Substitutions in a nanobody directed at ribosomal protein S24e

A loop phenylalanine, surrounded by nanobody side chains, marked the centre of the modelled site on 30S ribosomal protein S24e from Candidatus Parvarchaeota. None of these binders was made or assayed, and all structures and binding effects are predictions.

Target sequence: MKLEVTGESSNEFFDRKTVDFYVDFEKGEKVKLLDARKELSEKYKDGMLVVLTLKNMFGLRRMKGVAQLYSNETVAKSVLPRYVLKKNGLIEDAKEKEKK

Starting nanobody: QVQLVESGGGPVEAGGSLRLSCAASGRTSDILLMAWFRQAPGKEREFLSVLLVKYTRTSIADSVKGRFTMSRDPAKITVYLQMNGLKPEDTAVYYCAAMKALDGNYYYSYKEYDDWGQGTQVTVSS

Structure prediction before any mutation:
């Protein structure tokens, strides 16, 4: 896969940067959210990177994504819903702890 | 659902101080931001301040910076607006608002807020 950042914007109140990007992939290649997160984390090493969305572009071998980079982990965990944190492998899903 | 109730408004002399309170009740666990706005007669709602609830971070509008301070009760979802050096121009209905949306980038826009209190009147004598 090939990841290209297309835009950045900052918000000081949240100590975060919003990152827009594309992922180009080969025929038969499956790109997961965590693959994109790993690649972006290599470009953005200072902070907590969270992929919000990653969607296929119809008729193209390209995905469009939006990520956020937080310079403060406590702020990030205060702002982001649990399902977003779980999708990014940053917390465990308590519902998966079923008892028998 | 979230219910917001403002209190602490009333008449005050120019140069005086007031402390507004906003108590949140109901389903408050999902609140991301709480904010203060005001609306003078014939004007749109004006952003004054915002607080990130779970981290207790605030921002305040330049127009009232140095005179107004926002804070919260450490034990419950109640926010305060301390207003010092009040002027006749501060006369307005003061509103508390709450936002639950993931994307709070436009926290200064009243159109982005989900829940509103009924407002409390502040009247600064002239």
């Amino acid at each position: 896969m090939k990841l290209e950042v297309t835009g950045e914007s900052s918000n000081e109140f949240f100590d975060r940067k919003t990152v827009d990007f594309y992922v180009d992939f080969e025929k038969g290649e499956k790109v997961k959210l965590l693959d994109a997160r790993k690649e972006l984390s290599e470009k953005y090493k200072d902070g907590m990177l969270v992929v919000l969305t990653l969607k296929n572009m119809f008729g193209l071998r390209r995905m469009k994504g939006v990520a956020q980079l937080y310079s403060n982990e406590t702020v990030a965990k205060s702002v982001l819903p649990r399902y977003v944190l779980k999708k990014n492998g940053l917390i465990e899903d308590a519902k998966e702890k079923e008892k028998k | 659902q979230v219910q917001l109730v403002e209190s602490g408004g009333g008449p005050v002399e120019a140069g005086g101080s007031l402390r507004l309170s906003c108590a949140a009740s109901g389903r408050t666990s999902d609140i991301l931001l709480m904010a203060w706005f005001r609306q003078a007669p014939g004007k749109e709602r004006e952003f004054l301040s915002v607080l990130l609830v779970k981290y207790t971070r605030t921002s305040i509008a330049d127009s009232v910076k140095g005179r107004f301070t926002m804070s919260r009760d450490p034990a419950k979802i109640t926010v305060y607006l301390q207003m010092n050096g009040l002027k006749p121009e501060d006369t307005a209905v003061y509103y508390c608002a709450a936002m639950k949306a993931l994307d709070g980038n436009y926290y200064y826009s009243y159109k982005e807020y989900d829940d509103w209190g009924q407002g409390t009147q502040v009247t600064v004598s002239s």

Residues are numbered sequentially along each chain, without an antibody numbering scheme. The central phenylalanine, target F13, lay against binder L33 (CDR1), V50, L52, R57 and S59 (CDR2), and Y107 (CDR3). The site also included target F14, the polar residues N11, D15 and R16, and a stretch from N72 to P81. Each round altered the baseline, meaning the best design up to that point. All substitutions refer to the binder.

Round 1. V50P+Y55R altered CDR2, where V50 packed against target F13, and Y55 hydrogen-bonded to target N72 and lay on T74 and V75. In silico, affinity declined relative to the baseline. The variant could not be placed reliably. Proline may have distorted the strand supporting the F13 contact, although its effect was not separated from that of the arginine.

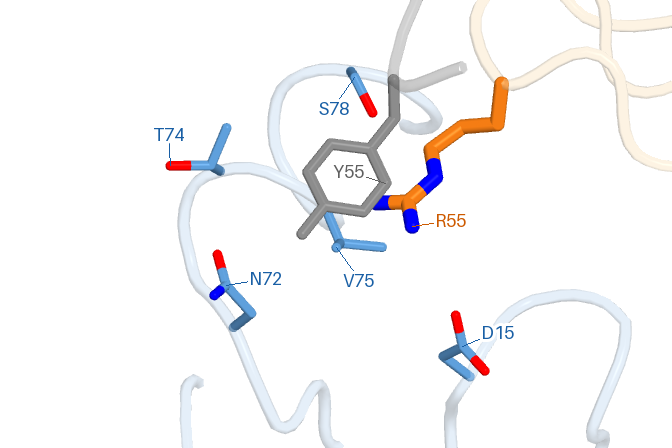
Y55R near target N72, T74 and V75, with the old side chain in gray, the new one in orange and target residues in blue. Throughout, dashed lines are the polar contacts of just the one model drawn; the text follows the consensus of the predictions, so the two can differ.

Round 2. V50R+G104I replaced the same valine and a CDR3 glycine that only grazed target F14 and R16. The model estimated that the pair diminished binding. No dependable pose emerged. A long, charged arginine was probably ill suited to the nonpolar space beside F13, and isoleucine may have restricted a loop that glycine had left free to bend.

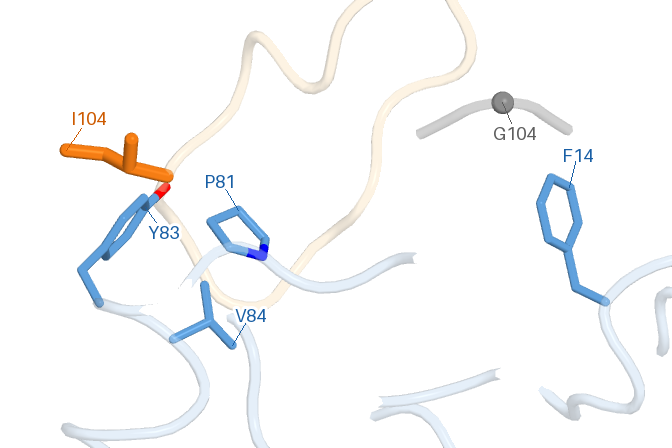
G104I with target F14, P81, Y83 and V84.

Round 3. G104F+N105F changed that glycine and its neighbour, which hydrogen-bonded to target N11 and R16. The predicted outcome was a decline in binding, and the binding mode became uncertain. Phenylalanine cannot reproduce the hydrogen bonds of an asparagine side chain, and adjacent rings may have crowded this polar edge of the site.

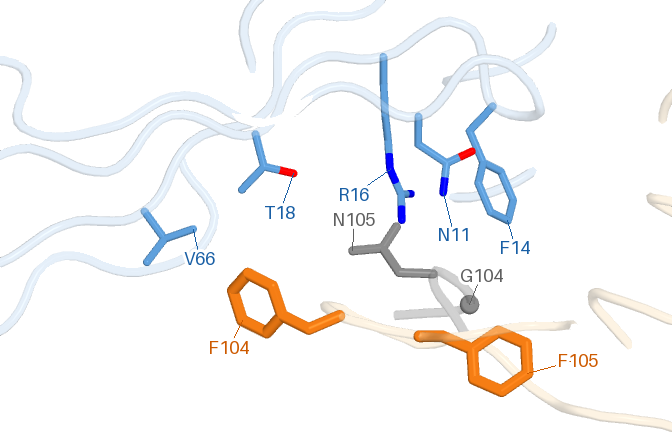
G104F+N105F with target N11, F14 and R16.

Round 4. L51Y+L102P replaced a CDR2 leucine in marginal contact with target F13 and a CDR3 leucine resting on target L80 and P81. The computed verdict was an impaired binder. Its contacts could not be assigned with confidence. Proline lacks a backbone NH and constrains the chain, so it may have misaligned CDR3, but the bulkier tyrosine could also have been responsible.

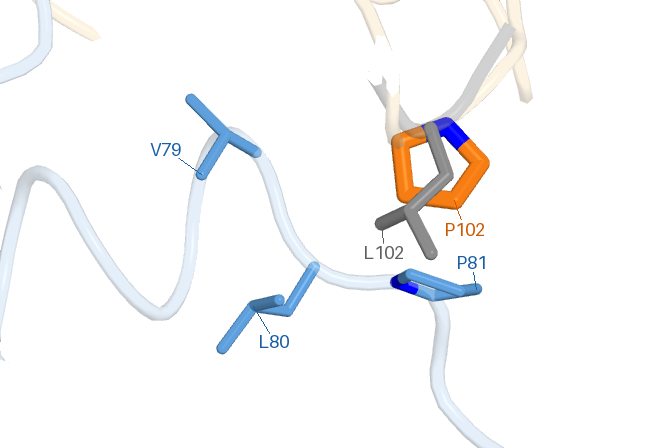
L102P with target V79, L80 and P81.

Round 5. L32A+L102I+G104S changed CDR1 L32, which touched target V79, together with L102 on target L80 and P81 and G104 near target F14 and R16. In short, better binding was predicted, and the variant became the baseline. A32 still reached V79, while I102 packed against F14 and formed a backbone-to-backbone hydrogen bond with V79. S104 made a backbone hydrogen bond to R16. Elsewhere, binder A101 gained contact with target P81 and binder D103 a backbone hydrogen bond to target Q68, whereas binder L52 lost contact with V79. CDR3 appeared to have settled more closely onto the target, though no single substitution could be credited.

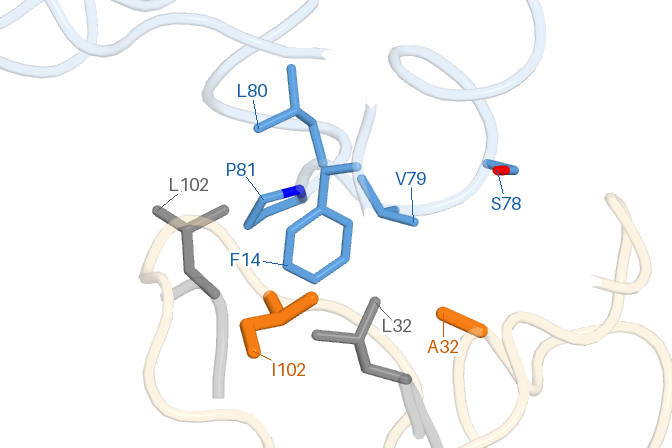
L32A+L102I with target F14, V79, L80 and P81.

Round 6. R57Y+Y107D replaced residues on target F13. R57 also formed a salt bridge with target D15 and hydrogen-bonded to the backbone of E12 and F13, while Y107 also covered F14. Modelled affinity fell far below the baseline, with no convincing complex. The likely cost was the loss of both the arginine's polar network and the aromatic cover over the phenylalanines.

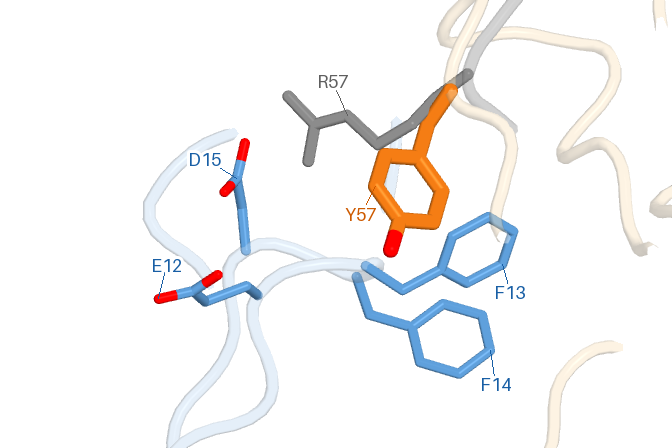
R57Y with target E12, F13, F14 and D15.

Round 7. L33E+Y107L changed residues that each packed against target F13 and F14. The model estimated that binding was greatly diminished. It gave no trustworthy orientation. A carboxylate is costly to bury against phenyl rings, and leucine, although hydrophobic, may not have replaced the broad face of tyrosine.

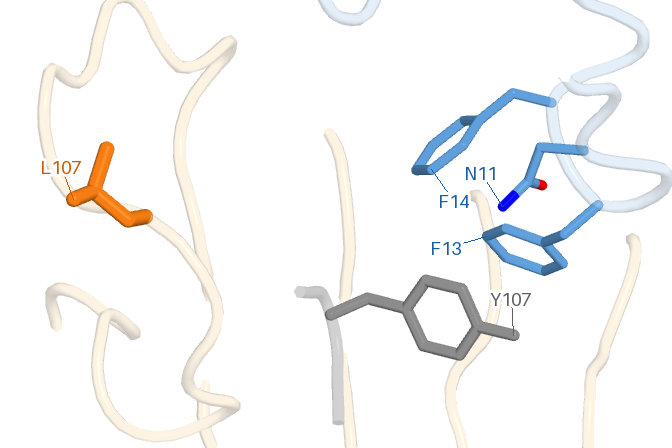
Y107L with target N11, F13 and F14.

Round 8. L52R+D103G replaced binder L52, which lay on target F13, and D103, which touched the target's own L52 and made a backbone hydrogen bond to target Q68. The predicted outcome was a steep decline, and the interface was left unresolved. Arginine presumably brought charge into a hydrophobic patch, while glycine may have loosened CDR3.

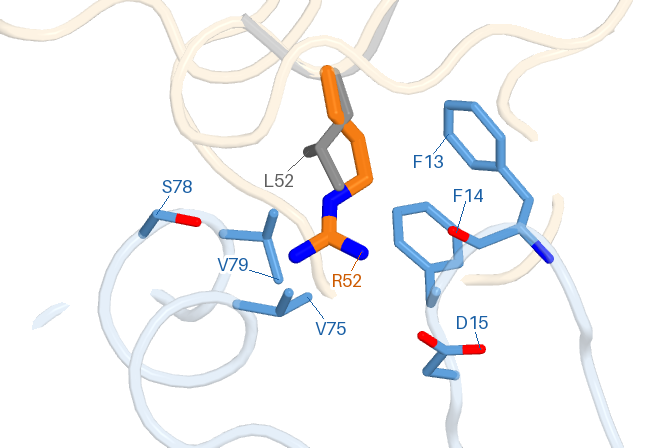
L52R with target F13, F14, V75 and V79.

Round 9. L33S+S59A+A101G trimmed L33 on target F13 and F14, S59 on target F13, and A101 on target P81. The computed verdict was a severely impaired binder. No reliable arrangement was found. Each substitution removed side-chain atoms from a contact, and together they probably left the surfaces poorly filled.

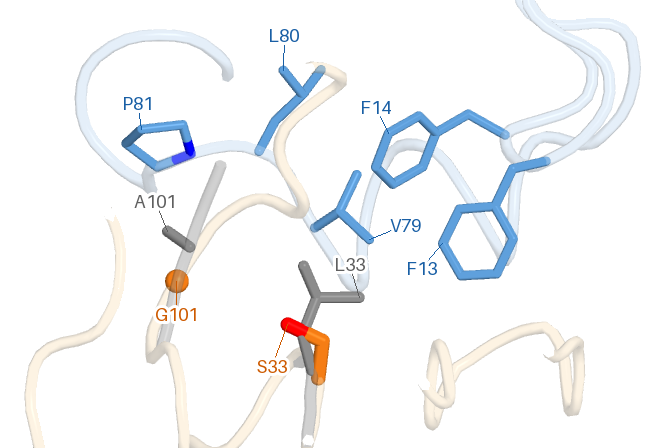
L33S+A101G with target F13, F14 and P81.

Round 10. L52Y+Y55F+I102V altered binder L52 on target F13, Y55 on target N72 and V75, and I102 on target F14 and V79. Much worse binding was the forecast. The pose was uncertain despite the fairly conservative chemistry. Tyrosine may have been too large at position 52, or valine too short at 102. Phenylalanine also lacked the hydroxyl that bonded to N72, but this round did not establish whether that mattered.

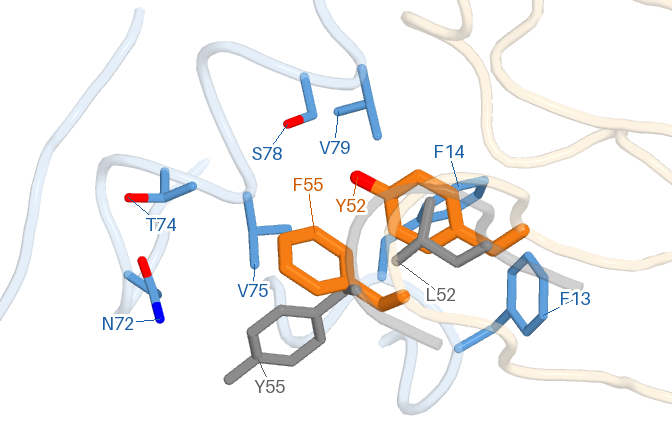
L52Y+Y55F with target F13, N72, V75 and V79.

Round 11. V50T+S59T+Y107N changed residues that all contacted target F13, with Y107 also reaching F14. In silico, affinity dropped sharply relative to the baseline. The nanobody had no well-defined placement. Threonine at 50 and asparagine at 107 made the surroundings of F13 more polar, which plausibly weakened its burial.

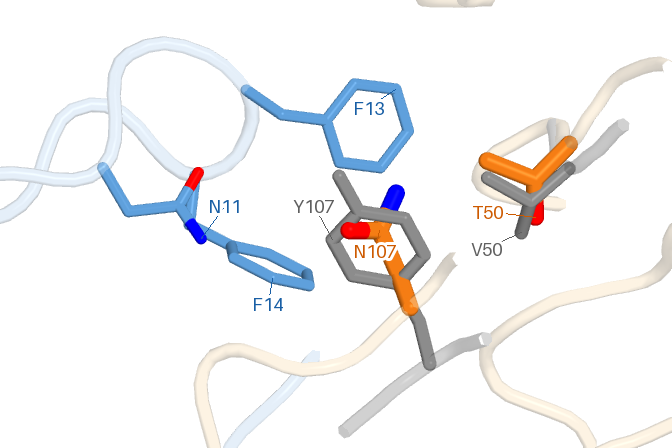
V50T+Y107N with target N11, F13 and F14.

Round 12. L33A+R57I+N105S replaced L33 on target F13 and F14, R57 at target E12, F13 and D15, and N105 at target N11 and R16. The model estimated a large loss of binding and could not settle on a pose. Isoleucine could not form the salt bridge, and the shorter alanine and serine probably fell short of their predecessors' partners.

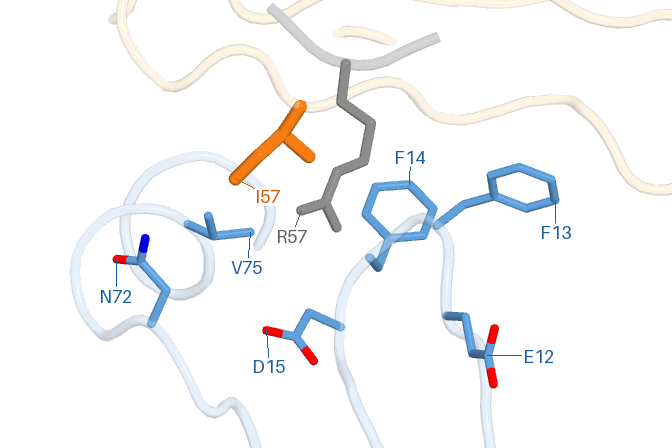
R57I with target E12, F13 and D15.

Round 13. K100D+N105S reversed the charge of a CDR3 lysine that only brushed target S78 and again shortened the asparagine bonded to target N11 and R16. The predicted result was a decline. With no dependable structure, the cause remained open. Serine may have been unable to span N11 and R16, or the new charge may have disturbed the loop.

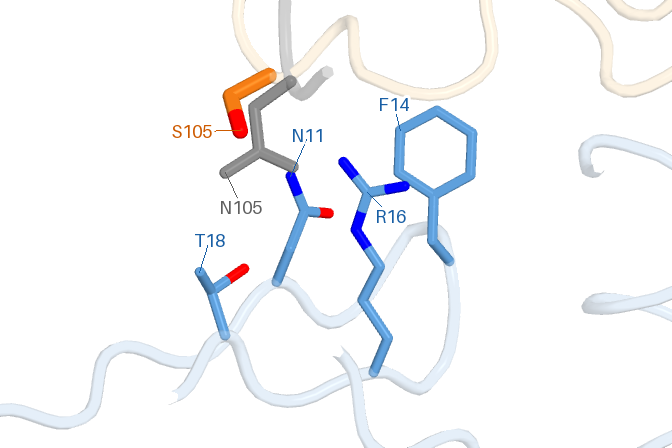
N105S with target N11, F14 and R16.

Round 14. A101T+D103H enlarged A101, which touched target P81, and D103, which contacted target L52 and Q68. The computed verdict was a markedly poorer binder, lacking a credible pose. A branched threonine may not have fitted against P81, and the histidine ring may have been the wrong shape for the neighbouring space.

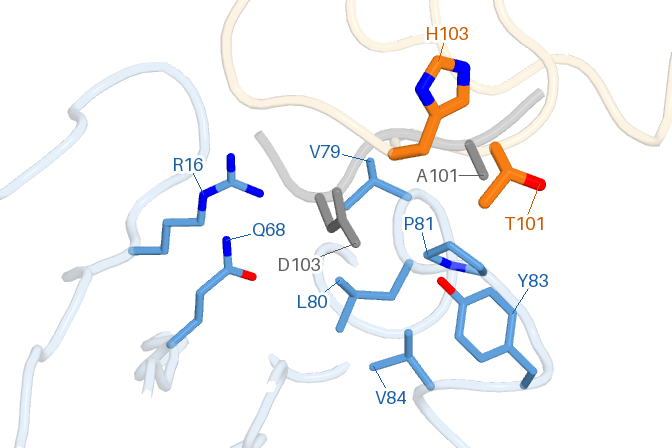
A101T+D103H with target R16, Q68 and P81.

Round 15. L52P+S59T changed CDR2 residues that both lay against target F13. In brief, binding was expected to be far worse. The model offered no secure placement. Proline probably reshaped CDR2 and withdrew the leucine's packing surface, although a contribution from threonine could not be excluded.

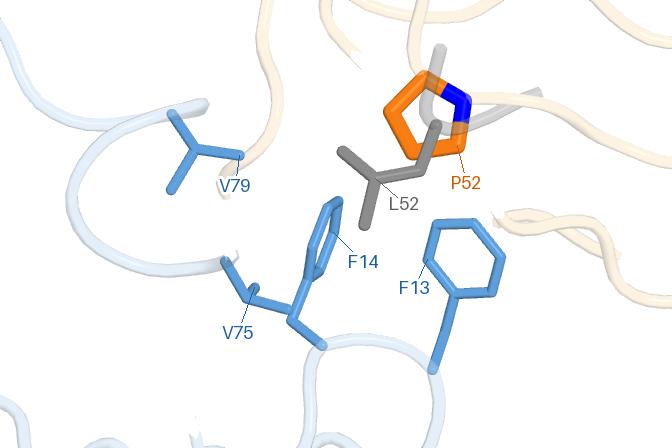
L52P with target F13, F14, V75 and V79.

Round 16. D103I+S104D replaced D103, which touched target L52 and made a backbone hydrogen bond to target Q68, and S104, which made one to target R16. In silico, affinity improved over the baseline, and both substitutions were carried forward. The backbone hydrogen bonds persisted, I103 packed on target P81, and binder I102 gained packing on target V79. Isoleucine plausibly suited the nonpolar proline ring better than aspartate had. The negative charge at 104 may have complemented R16, although no salt bridge was seen.

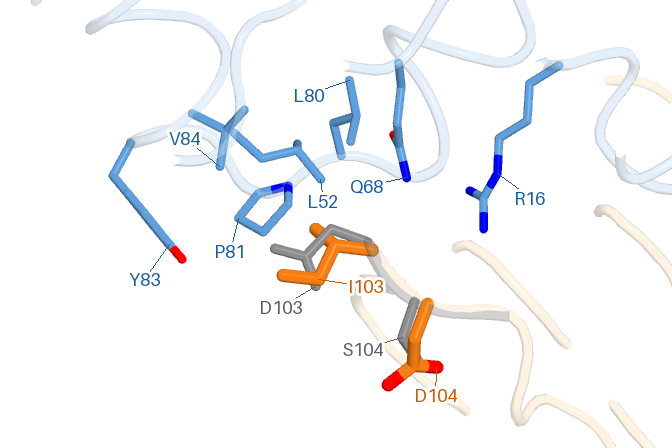
D103I+S104D with target R16, L52, Q68 and P81.

Round 17. A101D+I103W changed the CDR3 residues resting on target P81, of which I103 also held the backbone hydrogen bond to target Q68. The model estimated that binding was greatly reduced. No reliable complex was obtained. A charge beside the proline and a bulky indole could each have pushed the loop away.

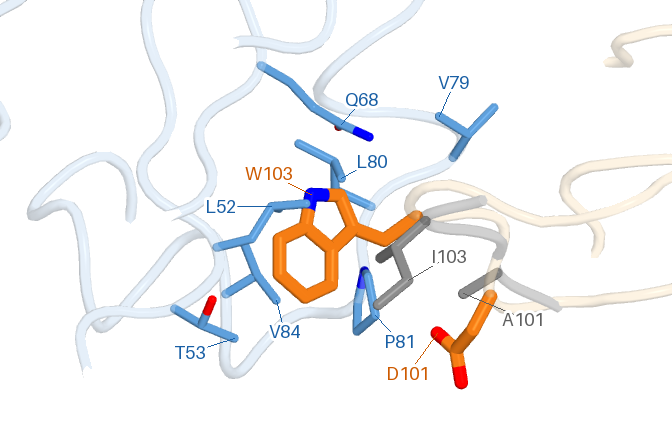
A101D+I103W with target L52, Q68 and P81.

Round 18. Y55N+S59Q replaced Y55, which hydrogen-bonded to target N72 and packed on N72 and V75, and S59, which touched target F13. The predicted outcome was an improvement, and this variant became the baseline. N55 kept only a faint contact with V75, so the tyrosine's hydrogen bond was dispensable here, and Q59 still lay on F13. Binder L33 gained packing on target F14 and binder K54 on target T74, while binder I102 lost its packing on target V79. The smaller residue at 55 may have let CDR2 reseat, or glutamine may have covered F13 better.

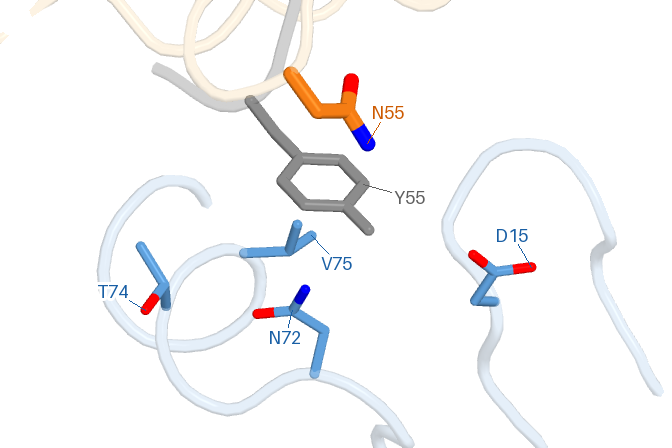
Y55N with target N72, T74 and V75.

Round 19. K100A+Y106D altered CDR3 residues with little direct involvement, as K100 only skimmed target S78 and Y106 had no persistent target contact. The computed verdict was a weaker binder. A100 and D106 remained similarly peripheral, but binder L52 lost its packing on target V79. The local contacts did not explain the decline, which may have arisen through a change in loop shape.

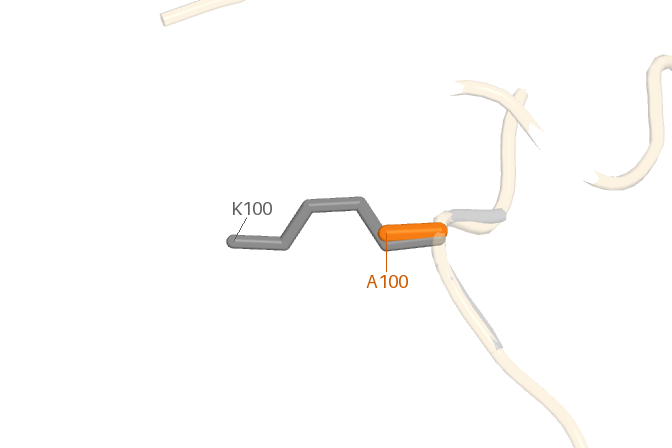
K100A, with no target residue close enough to be drawn.

The best design overall came from round 18 and carried L32A+Y55N+S59Q+L102I+D103I+G104D. It was predicted to bind far better than the starting nanobody, with a confidently modelled interface.

Final nanobody: QVQLVESGGGPVEAGGSLRLSCAASGRTSDIALMAWFRQAPGKEREFLSVLLVKNTRTQIADSVKGRFTMSRDPAKITVYLQMNGLKPEDTAVYYCAAMKAIIDNYYYSYKEYDDWGQGTQVTVSS

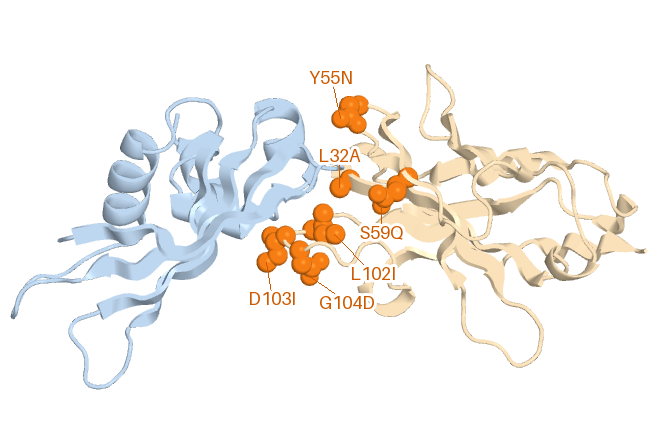
The final complex, with the target in pale blue, the binder in pale orange and side chains that differ from the start as orange spheres.

The predictions favored, above all, a close, largely nonpolar enclosure for target F13 and F14. Binder L33, V50, L52 and I102 supplied aliphatic packing, Y107 an aromatic face, and Q59 further cover. At the polar edge, they favored arginine at binder 57 for target D15 and the E12 and F13 backbone, and asparagine at 105 for target N11 and R16. In CDR3, the preferred arrangement had a small A101 and an aliphatic I103 against target P81, with backbone hydrogen bonds from binder 102, 103 and 104 to target V79, Q68 and R16, respectively. Serine or aspartate suited position 104, and smaller residues were accommodated at 32 and 55.

The predictions disfavored charged or shortened side chains in the hydrophobic lining around the phenylalanines, proline at 50, 52 or 102, large hydrophobic residues at 104, and rings at 103. Because every round combined substitutions, these preferences were inferred from combinations and were not established for any position alone.